Scientist: How does the starting design sit on its target? It is a nanobody against CutC, a PF03932 family protein from Bombilactobacillus.

Target sequence: MIKEVCVGDYRAALRALKHGANRLELNADLAQGGITPSIGVIQQTTQLAHQYNVPVIVMVRPRGGNFIYSNDEIEIMRLDAQKIAQVGADGIAIGILTSHRQIQTEQLLYVIKDLNIELVFHMAFDEISNQKLALQWLIEHNFQRILTHGGPLEQPLNIKHLQELIEQANNQIQILPGGGVTKKNVADIIRVLDVNQAHGTKIV

Starting nanobody: DVQLQESGGGLVQAGGSLRLSCAASGSVLSFKSMGWWRQAPGKEREFVARIPNGSKTTLADSVKGRFTISIDSAENTLALQMNRLKPEDTAVYYCFALQDVIYWGQGTQVTVSS

In silico complex, binder last:
């Protein structure tokens, strides 16, 4: 079982590693839903996690709020993604949408161009209107995982919809359940969905 | 369990070259990525180079233009070609392989004399 811990700073990463995290999603400012951390936090946290044999996925998100970005914000994301790869982080979490609730494919491809680390589409996926089309697009563009709650965060994990996504994925991309996953319920969620990984702030 | 073993370290004069190799107990093509980190005395480990399952590579800024990372599928090894070596390249060099977790080799010492 892979437990991915969502952490908001270096101290939270250290606690997660000591409590048996198998992967980190590294953010700053979790109060805003997680944004890109400083390069110093990324570098030092990656070095720390690697002492525990734990890979680090870094958030690429220039601000809180929606996932519809200006050209300047896209350039910030591109520069951040390149720095993240250059310091040895193992992947990024990213999501860019159109105003019509679809993946903004041109902007996303621009940001990830020439990146050679793992690509994770984060919970912006839950805002997508045609998730079947988006899932296929992510498979075709070599994303490793999709982080999804299966529905609105205000409600419990949508097990039925998560099962539909897992079936459509057909092991070509990993469906990573998140939102409301804790050390108390992770074993049941893993068993019910027949997956081997989950994501949470309190999963360890 | 994955086993990684580095070789090819040693003493070299500044401006010289070395080639490191990393042998893996499984196919080098089965990993999501492989690469190298290094640790100078009294310092934390730092990233050197990564090659994913594919063709594109990532190099740290401090080694760009001097180091090349490659996979030799015939020998089932990862290689690091190090050219124009500097005293600051002196370190223990560790091979890594990424799957669900990170696997590390034991390390090989590289010493660059001025």
């Amino acid at each position: 079982m892979i437990k991915e811990v969502c952490v908001g700073d270096y101290r939270a990463a250290l606690r997660a590693l000591k409590h048996g995290a198998n992967r980190l999603e590294l953010n700053a400012d979790l109060a805003q839903g997680g944004i890109t951390p400083s390069i110093g936090v990324i570098q030092q946290t990656t070095q720390l996690a690697h002492q525990y044999n734990v890979p680090v996925i870094v958030m690429v998100r220039p601000r809180g709020g929606n996932f519809i970005y200006s050209n300047d914000e896209i350039e910030i994301m591109r520069l951040d993604a390149q720095k993240i790869a250059q310091v040895g982080a193992d992947g990024i979490a990213i999501g860019i949408l159109t105003s019509h609730r679809q993946i903004q494919t041109e902007q996303l491809l621009y940001v990830i161009k020439d990146l050679n680390i793992e690509l994770v589409f984060h919970m912006a996926f839950d805002e997508i209107s045609n998730q079947k089309l988006a899932l296929q697009w992510l498979i075709e563009h070599n994303f490793q995982r999709i982080l999804t709650h299966g529905g609105p965060l205000e409600q419990p994990l949508n097990i039925k919809h998560l099962q539909e996504l897992i079936e459509q994925a057909n092991n070509q991309i990993q469906i990573l359940p998140g939102g409301g996953v804790t050390k108390k319920n992770v074993a049941d969620i893993i068993r019910v969905l027949d997956v081997n990984q989950a994501h949470g702030t309190k999963i360890v | 369990d994955v086993q990684l073993q580095e070789s090819g370290g040693g003493l070299v004069q500044a401006g010289g070259s070395l080639r490191l190799s990393c042998a893996a107990s499984g196919s080098v093509l089965s990993f999501k990525s492989m690469g190298w980190w290094r640790q100078a005395p009294g310092k934390e480990r730092e990233f050197v180079a990564r090659i994913p399952n594919g063709s594109k590579t990532t190099l740290a800024d401090s080694v760009k233009g001097r180091f090349t990372i490659s996979i030799d599928s015939a020998e089932n090894t990862l290689a690091l070609q190090m050219n124009r070596l500097k005293p600051e390249d002196t370190a223990v060099y560790y091979c890594f392989a990424l799957q669900d977790v990170i696997y590390w080799g034991q390390g090989t010492q590289v010493t660059v004399s001025s």

Colleague: The structures and outcomes here all come from computation, so they are plausible but unmeasured. Numbering is sequential along each chain, with no antibody scheme.

The nanobody uses both its framework and its CDR loops. Framework Trp37 and Phe47 lie against the target helices around His50 and Val87. In CDR2, Arg50 reaches target Gly88, Ala89 and Asp90. In CDR3, Ile102 rests on target His50, Asn53 and Pro55, while Lys32 in CDR1 pairs with target Glu118. This design is our first reference.

Scientist: What does P52L do? Binder Pro52, in CDR2, rests against target Asn116.

Colleague: It gives a far better predicted binder. Leu52 touches target Ile117 as well as Asn116, so the longer hydrophobic side chain probably covers this loop more fully. Its neighbours adjust too: binder Thr58 gains a hydrogen bond to the Asn116 backbone, and Arg50 trades its links to target Gly88 and Asp90 for one to Ala85. P52L joins the reference.

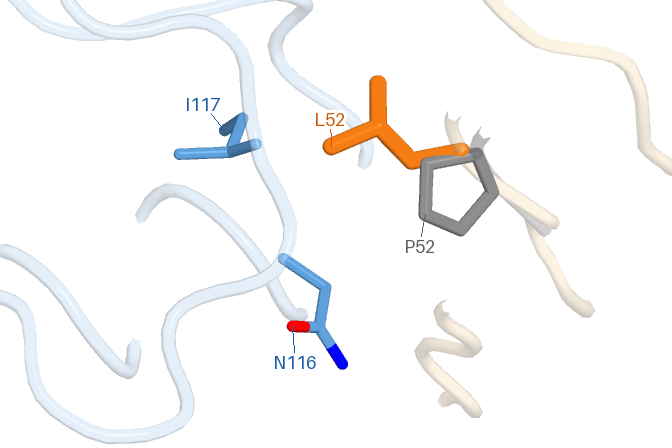
P52L beside target Asn116 and Ile117, with the old side chain in gray, the new one in orange and target residues in blue. The close-ups each come from a single predicted structure, whose polar contacts are dashed; the description keeps to bonds found in a majority of the models.

Scientist: Binder Arg50 now hydrogen bonds to the backbone of target Ala85 and Ala89. What about R50L?

Colleague: That design is expected to be a much weaker binder. It has no reliable placement on the target. Leucine's side chain cannot donate hydrogen bonds, so the edit likely removes an anchor.

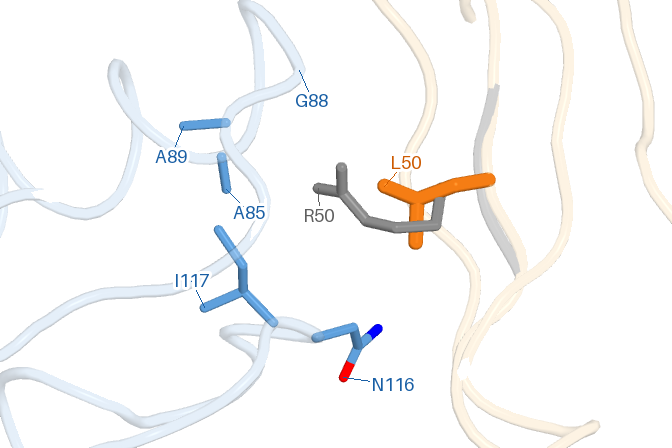
R50L laid onto the reference pose, near target Ala85, Gly88 and Ala89.

Scientist: And I102T? Binder Ile102 touches target His50, Asn53, Val54 and Pro55, and its backbone bonds to that of Asn53.

Colleague: It is a far poorer predicted binder, and its position on the target becomes uncertain. Threonine is branched like isoleucine but smaller and polar, which may leave too little hydrophobic surface for this patch.

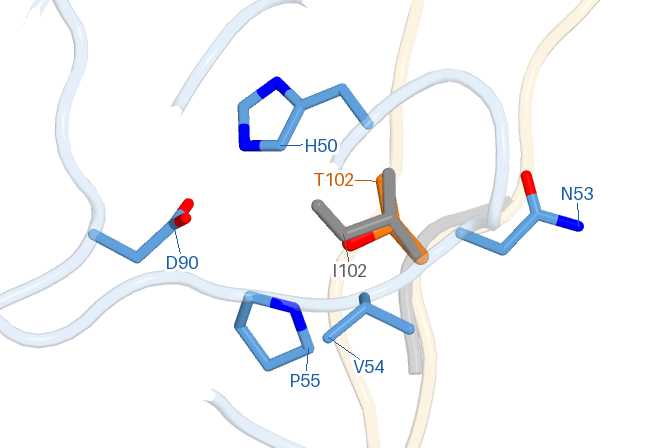
I102T overlaid on the reference pose, with target His50, Asn53, Val54 and Pro55.

Scientist: Also in CDR3, Leu98 lies against target Pro55. How does L98F fare?

Colleague: A much weaker binder is expected. Phe98 still meets Pro55, so the contacts don't explain the drop. A rigid ring may simply fit badly here.

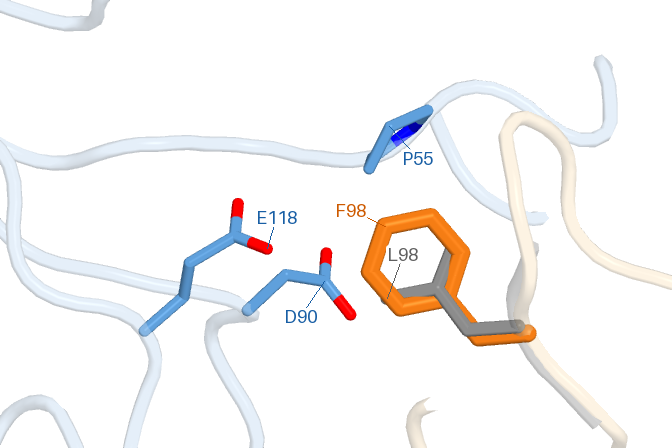
L98F with target Pro55, Asp90 and Glu118.

Scientist: What happens with T58V? Thr58, in CDR2, touches target Ala85 and hydrogen bonds to the Asn116 backbone.

Colleague: This is a better predicted binder. Valine gives up the hydrogen bond but nestles against both Ala85 and Asn116. Binder Arg50 also leaves the Ala85 backbone and recovers its bond to Gly88 and salt bridge with Asp90. The nonpolar packing, the arginine's shift or both could account for the gain. The reference becomes P52L/T58V.

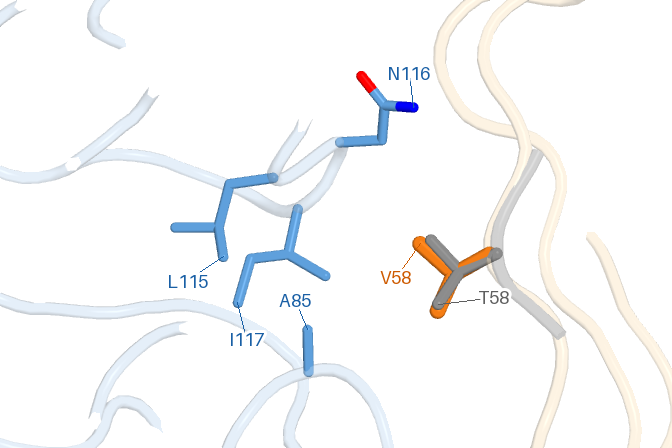
T58V among target Ala85, Leu115, Asn116 and Ile117.

Scientist: In this reference, binder Ile102 sits on target His50, Asn53 and Pro55. What does I102Q do?

Colleague: It makes a far poorer predicted binder, with no dependable binding arrangement. Glutamine has more reach than threonine, which suggests that polarity is their shared problem.

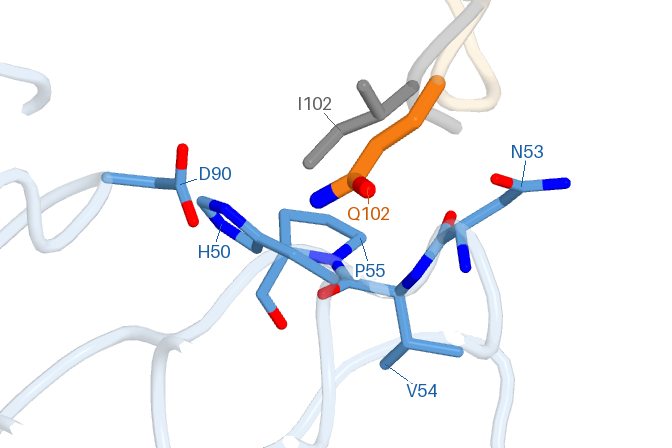
I102Q laid onto the reference pose, beside target His50, Asn53 and Pro55.

Scientist: Lys56, in CDR2, leans on target Asn116. How about K56Y?

Colleague: The design is expected to be a much weaker binder. Tyrosine keeps the Asn116 contact, and binder Ile102 even adds one with target Val54, so the contacts offer no clear cause. Lysine's charge may matter, since it pairs with target Asp114 in the starting design, but that salt bridge is absent from the reference.

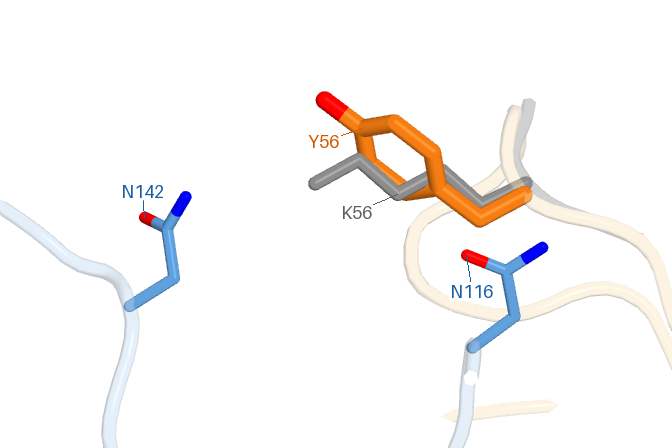
K56Y near target Asn116 and Asn142.

Scientist: Binder Lys32 forms a salt bridge with target Glu118, but also sits near the positive Arg145. What comes of K32F?

Colleague: A poorer predicted binder. The ring lies against target Glu118 and Gln144. That packing and the relief from repulsion apparently don't make up for the lost salt bridge.

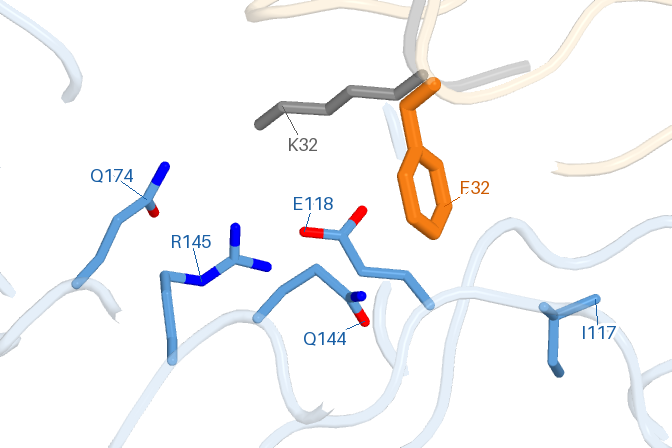
K32F with target Glu118, Gln144 and Arg145.

Scientist: What about R50P? Binder Arg50 currently bonds to the backbone of target Gly88 and Ala89 and pairs with Asp90.

Colleague: This design is a far poorer predicted binder, and no trustworthy complex emerges. Proline supplies neither the charge nor the hydrogen bond donors, and it may distort the binder's backbone as well.

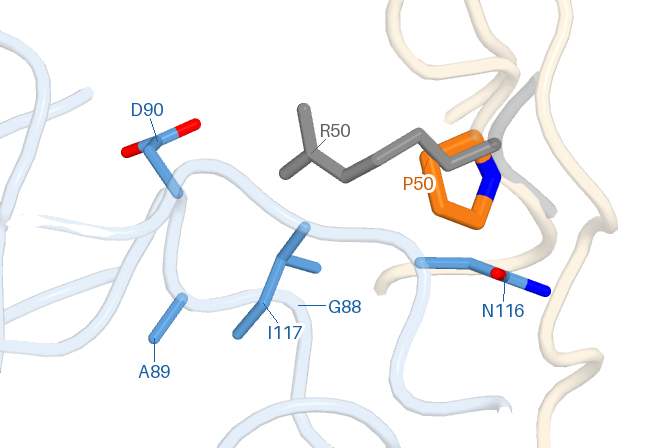
R50P overlaid on the reference pose, near target Gly88, Ala89 and Asp90.

Scientist: With T58V in place, binder Leu98 still touches target Pro55. How does L98F do in this setting?

Colleague: Again it is expected to be a much weaker binder. Phe98 reaches target Glu118 as well as Pro55, and binder Arg50 picks up target Ile117. Extra contacts need not mean a better fit, and an aromatic ring may be a poor neighbour for that acidic side chain.

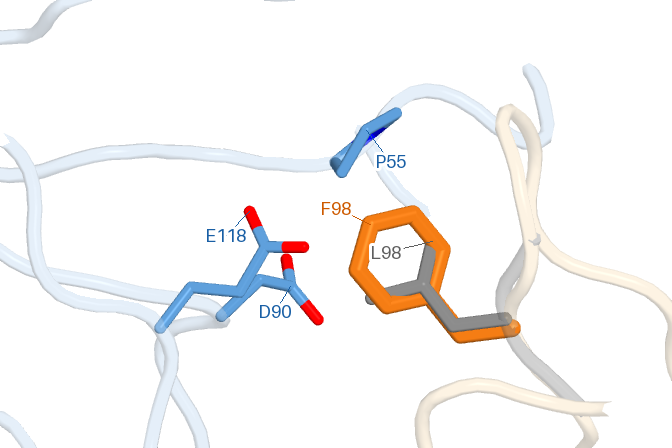
L98F beside target Pro55, Asp90 and Glu118.

Scientist: And K56S, at the binder lysine that rests on target Asn116?

Colleague: It yields a far poorer predicted binder. Serine still touches Asn116, but binder Arg50 loses its salt bridge with target Asp90. Since both a large and a small neutral residue fare badly, lysine's charge or flexible reach may be what counts, though that remains an inference.

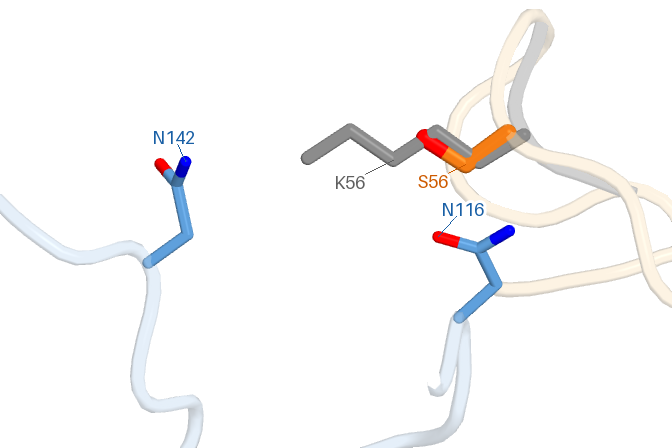
K56S near target Asn116 and Asn142.

Scientist: Val101, in CDR3, only grazes target Asn53 and Pro55. What does V101R do?

Colleague: The result is expected to be a stronger binder. Arg101 settles against Asn53. No salt bridge appears, so the benefit plausibly comes from a long, polar-tipped side chain reaching a surface that valine hardly meets. The reference is now P52L/T58V/V101R.

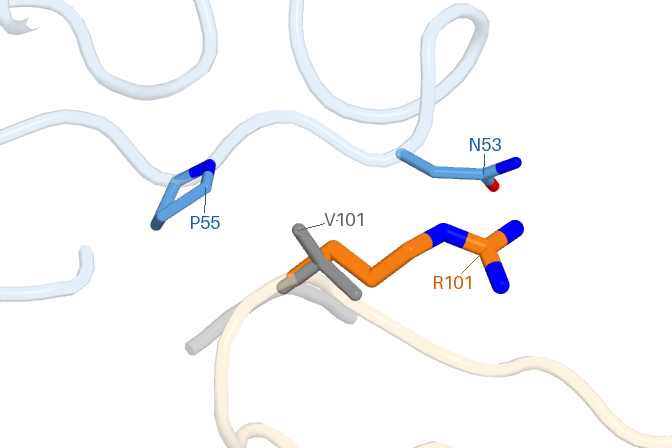
V101R with target Asn53 and Pro55.

Scientist: Binder Arg50 keeps its links to target Gly88, Ala89 and Asp90. How does R50S fare?

Colleague: It is a far poorer predicted binder and cannot be placed with any certainty. Serine can form hydrogen bonds, but it is short and neutral. Taken with leucine and proline, this suggests that the site needs arginine's combination of length, charge and donors.

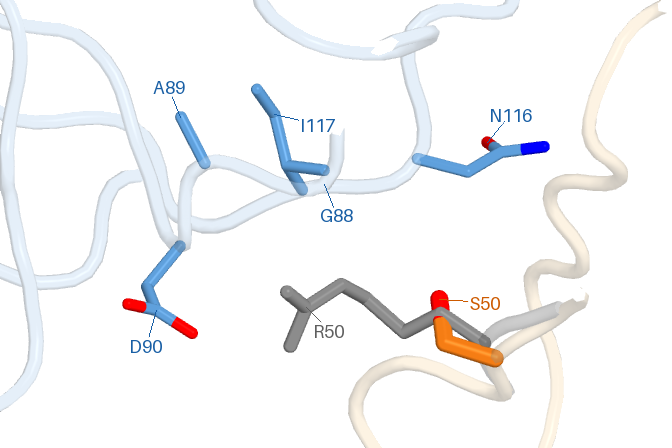
R50S laid onto the reference pose, beside target Gly88, Ala89 and Asp90.

Scientist: What about L98R, replacing the binder leucine against target Pro55?

Colleague: It is about as good a predicted binder as the reference. Arg98 keeps the Pro55 contact and forms a salt bridge with target Glu118. However, it comes close to target Arg145, and binder Arg50 loses its links to Gly88 and Asp90. The gains and losses seem to cancel, and the reference keeps Leu98.

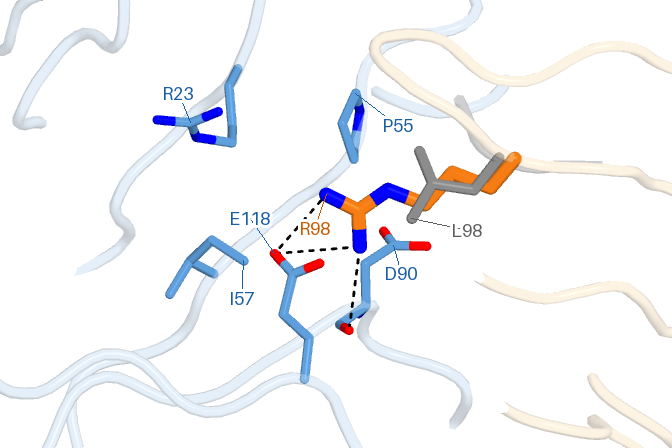
L98R among target Arg23, Pro55, Asp90 and Glu118.

Scientist: Binder Lys32 pairs with target Glu118, with target Arg23 and Arg145 both nearby. What happens with K32E?

Colleague: A much weaker binder is expected, with no well-defined position on the target. Glutamate might seem to suit those arginines, but it probably turns attraction to Glu118 into repulsion. That fits the order at this position: positive lysine, then neutral phenylalanine, then negative glutamate.

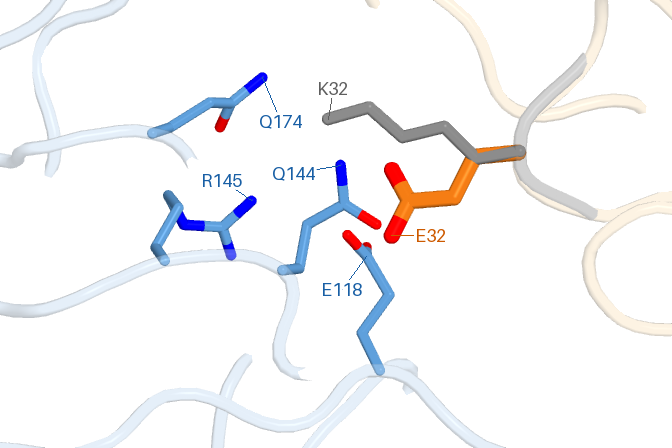
K32E overlaid on the reference pose, with target Glu118, Gln144 and Arg145.

Scientist: Binder Leu52 covers target Asn116 and Ile117. How about L52M?

Colleague: This design is a better predicted binder. Met52 keeps both contacts and extends to target Glu118. Binder Arg50 also gains contact with Ile117, and framework Asp61 forms a salt bridge with target Lys83. From proline to leucine to methionine, greater reach appears to let a nonpolar side chain follow more of this stretch. Met52 enters the reference.

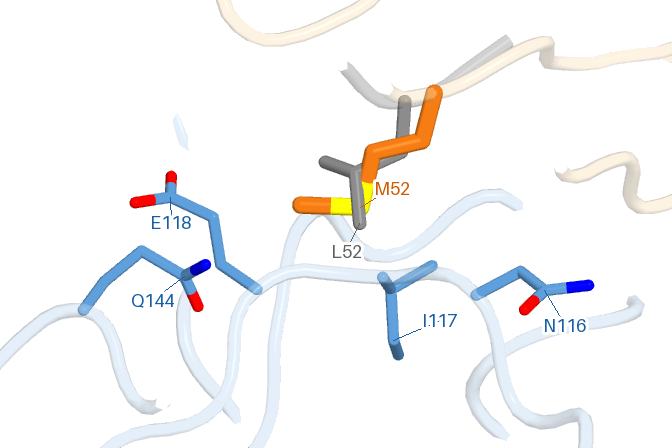
L52M alongside target Asn116, Ile117 and Glu118.

Scientist: What does I102L do? Binder Ile102 lies on target His50, Asn53, Val54 and Pro55, with its backbone bond to Asn53.

Colleague: Predicted binding is essentially unchanged. Leucine retains the His50 and Asn53 contacts and the backbone bond. It lets go of Val54 and Pro55, and binder Trp104 loses its hydrogen bond to the His50 backbone. Set against threonine and glutamine, this suggests that hydrophobic character matters more than exact shape. Ile102 stays.

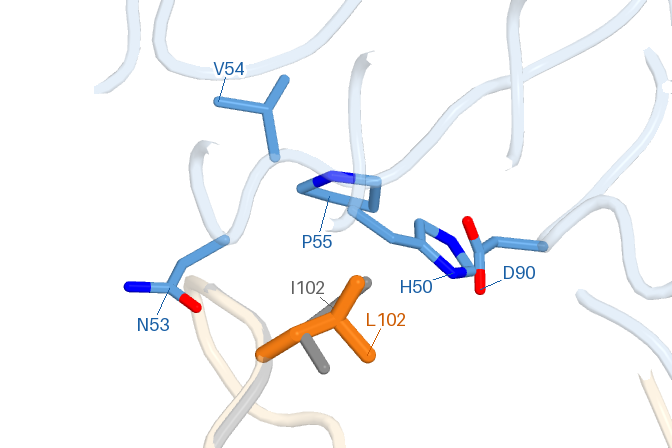
I102L with target His50, Asn53, Val54 and Pro55.

Scientist: Which design is best overall?

Colleague: The one carrying P52M/T58V/V101R. It is a far better predicted binder than the start, and its interface is modelled with confidence.

Final nanobody: DVQLQESGGGLVQAGGSLRLSCAASGSVLSFKSMGWWRQAPGKEREFVARIMNGSKTVLADSVKGRFTISIDSAENTLALQMNRLKPEDTAVYYCFALQDRIYWGQGTQVTVSS

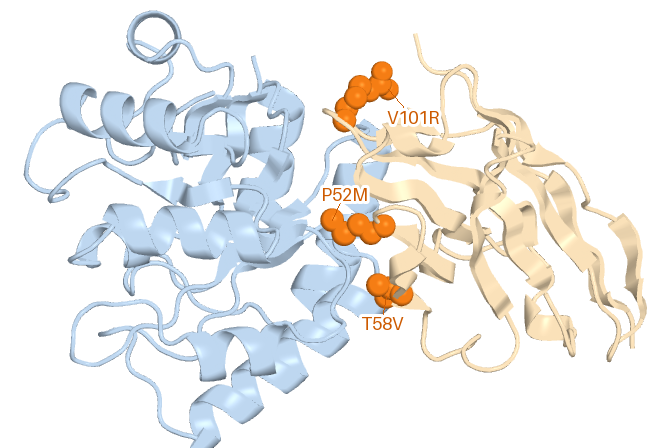
The whole final complex, with the target in pale blue, the binder in pale orange and the side chains from P52M/T58V/V101R as orange spheres.

Scientist: So what does this target want from a binder?

Colleague: The predictions favor an arginine at binder position 50, bonding to the target backbone at Gly88 and Ala89 and pairing with Asp90. They also favor isoleucine or leucine at 102, against target His50 and Asn53. Lysine is preferred at 32, opposite target Glu118, and at 56, where the reason is less clear. Framework Trp37, Phe47 and Trp104 supply aromatic packing, although no edit tests them.

Around these, the predictions reward a long, flexible nonpolar residue at 52 along target Asn116 to Glu118, a small nonpolar one at 58 against Ala85 and Asn116, and arginine at 101 to reach Asn53. Position 98 accepts leucine or arginine. They argue against replacing Arg50 or Lys56, putting a polar residue at 102 or phenylalanine at 98, and removing or, worse, reversing the positive charge at 32.